Client: The target is a bacterial MaoC-like domain-containing protein: MNTDELYYEDVEIGDEIESIERTVSLEQVRVFLAIRGGVKEPSRFTDEAHAKSEGLPYAIVPGALNSAMLAQLLTSWSPTVYLKKFEVSFRRPVPHNTELELKGVITAKQVVDDEPQVDCDVFIESEEGTVHVIGHATVVLPMQSD

The starting antibody Fv, numbered sequentially along each chain, is: VH: QVQLQESGAEVMKPGASVKISCKATGYTDTDYYMEWMKQRPGGGLEYIGEIDAEYDVTYYNEKFKGKATFTADTSSNTAYMQLSSLTSEDSAVYYCARVHSKGEYWGQGTTLTVSS VL: DIELTQSPATLSVTPGDSVSLSCRASQSVLSLLHWYQQKSHEPPRLLIKYAFRLMSGIPSRFSGSGSGTDFTLSINSVETEDFGMYFCGQDTTLALTFGGGTKLEIK

Consultant: The structures and binding effects discussed here are computed predictions, not measurements.

Client: What does VL Ser31Arg do in CDR-L1?

Consultant: It is predicted to be severely damaging. Serine hydrogen-bonds to target Asp121 through both backbone and side chain. Arginine could pair with an aspartate, yet no reliable binding arrangement emerges, suggesting it is too long here.

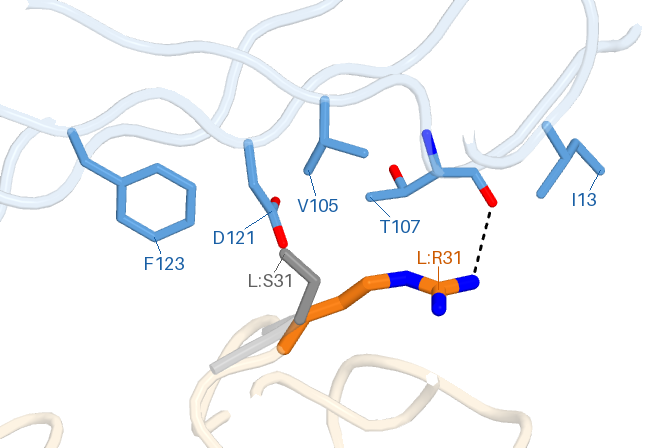
VL Ser31Arg near target Asp121 and Phe123, with the old side chain gray, the new orange and target residues blue. Each close-up shows one of several predicted models, with close polar atoms joined by dashes; the text counts only contacts that most of the models share.

Client: And VL Phe52Trp in CDR-L2?

Consultant: This substitution is predicted to be very damaging. Phenylalanine rests against target Ile13, Gly14 and Val105. With tryptophan the docking becomes uncertain, perhaps because this nonpolar patch cannot accommodate the larger ring.

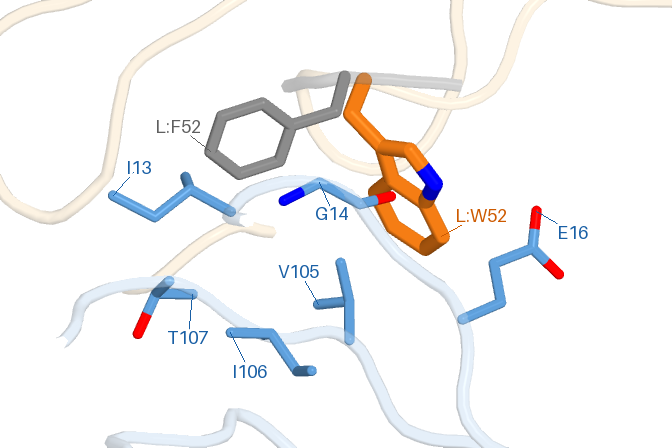
VL Phe52Trp beside target Ile13, Gly14 and Val105.

Client: What about going smaller, with VL Ser31Gly and Phe52Leu?

Consultant: The pair is predicted to be highly damaging, leaving no dependable placement. Glycine lacks the hydroxyl that bonds to target Asp121, and leucine lacks the flat ring against target Val105. Either could be responsible.

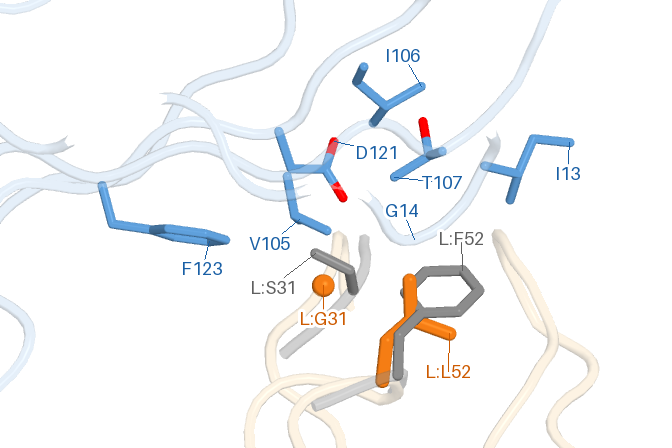
VL Ser31Gly and Phe52Leu, overlaid on the earlier pose, near target Val105 and Asp121.

Client: Suppose VL Phe52Leu accompanies Asp91Leu in CDR-L3?

Consultant: That is predicted to be severely damaging, with the complex unresolved. VL Asp91 only grazes target Val131, so losing the ring at VL position 52 is the likelier cause, though neither substitution is isolated.

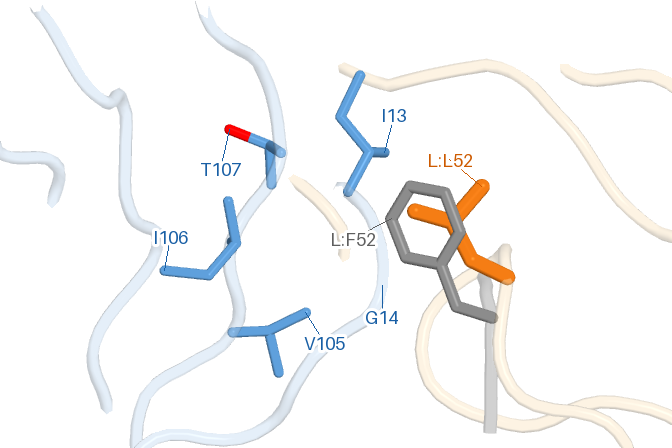
VL Phe52Leu near target Ile13, Gly14 and Val105.

Client: How do VH Ser101Asn and Lys102Ser fare in CDR-H3?

Consultant: They are predicted to be tolerated, about level with the start. Their respective contacts with target Glu128 and Glu127 disappear, as do several VL contacts. Possibly compensating, VH Tyr33 gains a hydrogen bond to target Arg92, and VL Asp91 a salt bridge to target Arg91. The start remains the running best.

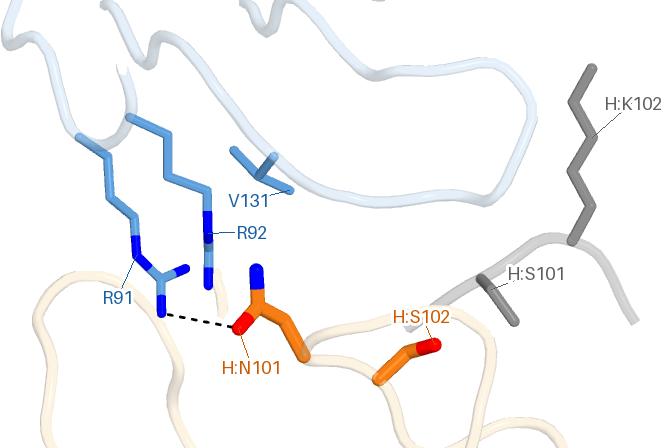
VH Ser101Asn and Lys102Ser, with the old binder overlaid on the new pose, and target Arg91, Arg92 and Val131.

Client: What happens with VL Ser31Asp?

Consultant: It is predicted to be very damaging, and no clear binding mode survives. A carboxylate facing target Asp121 probably brings repulsion in place of the hydroxyl's bond. Since arginine also fares badly, serine's particular fit seems to matter beyond charge.

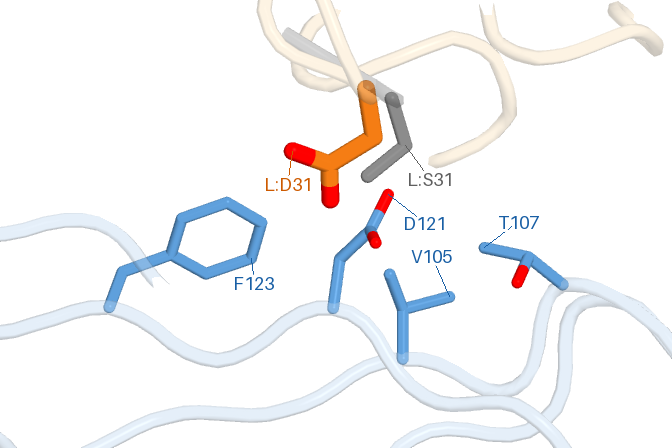
VL Ser31Asp, overlaid on the earlier pose, beside target Asp121.

Client: And VL Leu32Asn with Phe52Tyr?

Consultant: This design is predicted to be severely damaging to binding, with no trustworthy orientation. VL Leu32 lies against target Phe123, Val131 and Ile134, a hydrophobic surface ill suited to asparagine. Tyrosine adds a hydroxyl at the other nonpolar patch, so both may contribute.

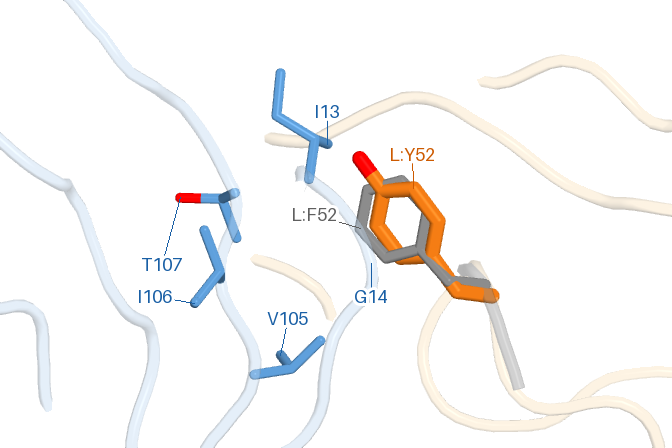
VL Phe52Tyr, overlaid on the earlier pose, near target Ile13, Gly14 and Val105.

Client: What about VH Asp31Lys in CDR-H1 with His100Tyr in CDR-H3?

Consultant: The combination is predicted to be tolerated, without real gain, and is not kept. Both original residues merely skim the target loop around Glu128. Lysine finds no lasting partner, while tyrosine hydrogen-bonds to target Arg92 and touches Gly129 and Thr130. Other contacts form too, but VL Leu94 leaves target Arg92, perhaps offsetting them.

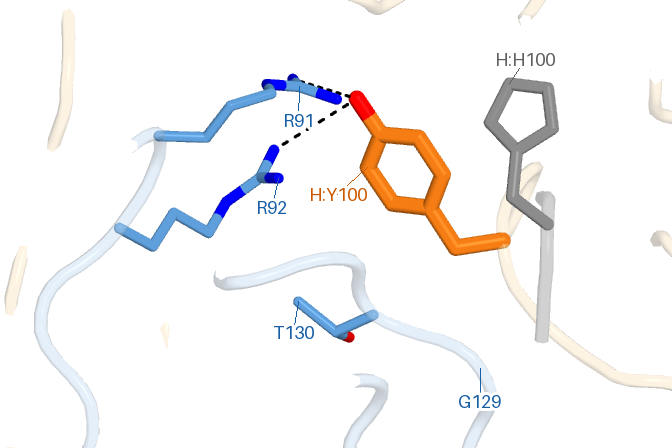
VH His100Tyr near target Arg92, Gly129 and Thr130.

Client: And VH Asp31Lys with VL Thr93Ser in CDR-L3?

Consultant: Together they are predicted to be advantageous, giving a new running best. Threonine leans against target Arg91, whereas serine makes a backbone hydrogen bond to it. Lysine lightly touches target Glu127 and Glu128, where positive charge plausibly suits better than negative. The credit cannot be divided.

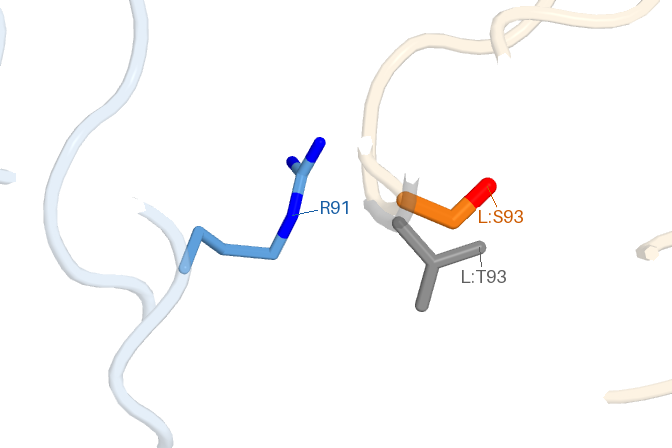
VL Thr93Ser beside target Arg91.

Client: Building on that, what does VH Tyr55Met do in CDR-H2?

Consultant: It is predicted to be advantageous and joins the running best. Methionine keeps tyrosine's contacts with target Tyr58 and Pro95, and its flexible chain may fit them better. VL Tyr50 also gains a hydrogen bond to target Lys103, though the local contacts leave the improvement unexplained.

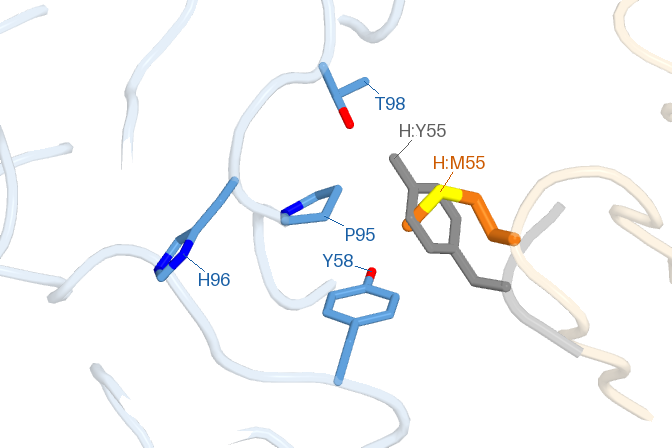
VH Tyr55Met against target Tyr58 and Pro95.

Client: How about VH Arg98His in CDR-H3 with VL Tyr50Ser in CDR-L2?

Consultant: These are predicted to be highly damaging. VL Tyr50 lies against target Lys103, Phe123 and Glu125, hydrogen-bonding to both charged residues, while VH Arg98 just brushes target Glu128. Neither replacement holds a contact, and a salt bridge from VH Lys31 to target Glu127 is lost. Removing tyrosine probably costs most, though it is not isolated.

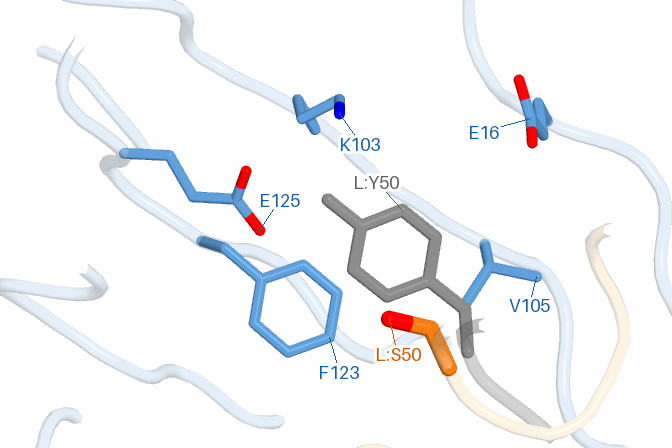
VL Tyr50Ser near target Lys103, Phe123 and Glu125.

Client: What does VL Ser31Arg do in the current running best?

Consultant: Again it is predicted to be severely damaging. Serine still hydrogen-bonds to target Asp121, and arginine leaves the docking undefined. Gains elsewhere apparently cannot compensate.

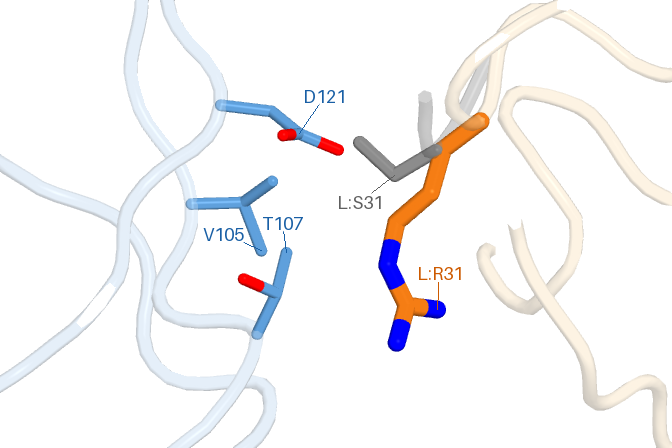
VL Ser31Arg near target Val105, Thr107 and Asp121.

Client: And VL Asp91Glu with Thr92Tyr in CDR-L3?

Consultant: This pair is predicted to be advantageous and is carried forward. The longer glutamate settles against target Val131, which aspartate hardly reaches. Tyrosine preserves the backbone hydrogen bond to target Arg91, a bond needing no particular side chain. VL Leu30 shifts from target Ile134 to His136, while VL Tyr50 gains target Val131 but loses its bond to Lys103. Closer packing around Val131 may explain the benefit, without singling out either substitution.

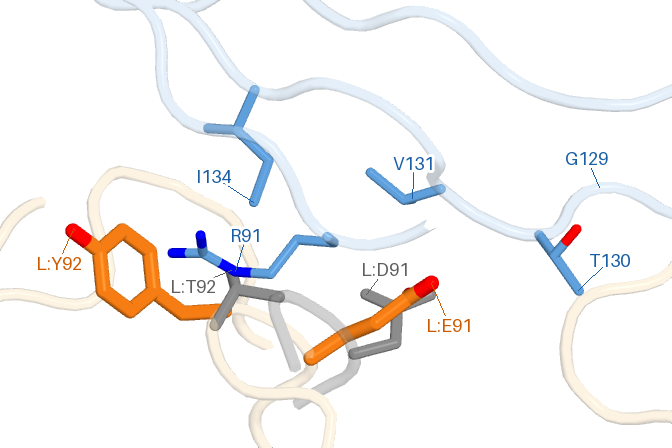
VL Asp91Glu and Thr92Tyr near target Arg91, Val131 and Ile134.

Client: What about VL Ser31His with Tyr50Trp?

Consultant: They are predicted to be very damaging, leaving no credible arrangement. Histidine may crowd target Asp121, where serine bonds. Tryptophan is bulkier than the tyrosine against target Phe123 and Val131, and lacks its hydroxyl for target Glu125. Either could disrupt the fit.

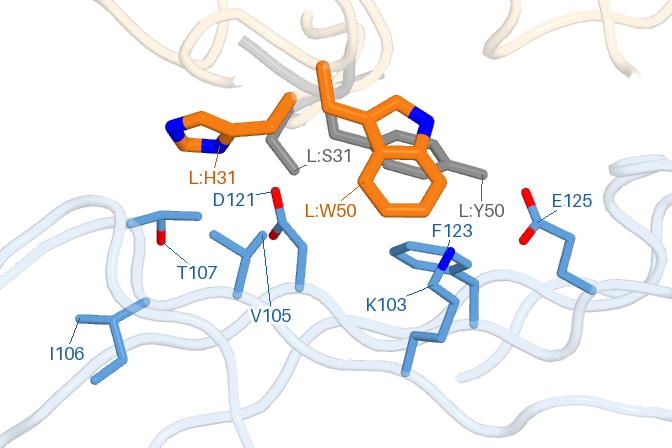
VL Ser31His and Tyr50Trp near target Asp121, Phe123 and Glu125.

Client: Which design is best overall?

Consultant: The one carrying VH Asp31Lys and Tyr55Met with VL Asp91Glu, Thr92Tyr and Thr93Ser. It is predicted to bind far better than the start, with a confidently modelled interface: VH: QVQLQESGAEVMKPGASVKISCKATGYTDTKYYMEWMKQRPGGGLEYIGEIDAEMDVTYYNEKFKGKATFTADTSSNTAYMQLSSLTSEDSAVYYCARVHSKGEYWGQGTTLTVSS VL: DIELTQSPATLSVTPGDSVSLSCRASQSVLSLLHWYQQKSHEPPRLLIKYAFRLMSGIPSRFSGSGSGTDFTLSINSVETEDFGMYFCGQEYSLALTFGGGTKLEIK

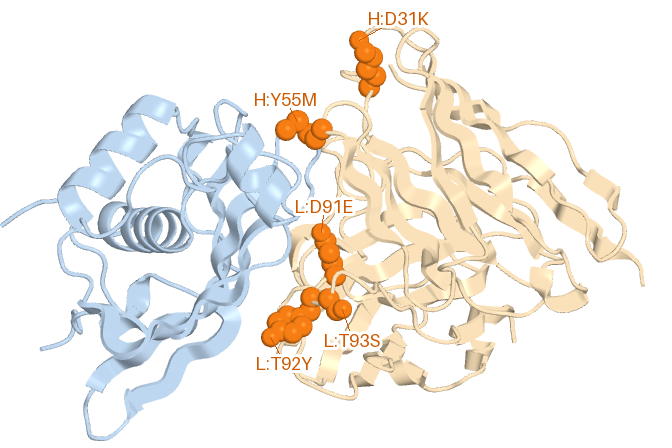
The final complex, with the target pale blue, the binder pale orange and substituted side chains as orange spheres.

Client: What does this target want from a binder?

Consultant: The predictions favor preserving the VL residues facing its strands: small, hydroxyl-bearing Ser31 at target Asp121, Phe52 on target Ile13, Gly14 and Val105, hydrophobic Leu32 on target Phe123, Val131 and Ile134, and Tyr50 bonding to target Glu125. Evidence for Leu32 and Tyr50 comes only from paired substitutions. Salt bridges from VH Glu50 to target Arg92 and VL Arg53 to target Glu16 persist, though untested.

There is more freedom around the target's loops. The predictions favor flexible, nonpolar VH Met55 at target Tyr58 and Pro95 and, within their pairs, positive VH Lys31 near target Glu127, small VL Ser93 and aromatic VL Tyr92 by target Arg91, and longer VL Glu91 at target Val131. They argue against charge or bulk at VL position 31, a larger ring at VL position 52, and probably any replacement of VL Tyr50 that loses its ring or hydroxyl.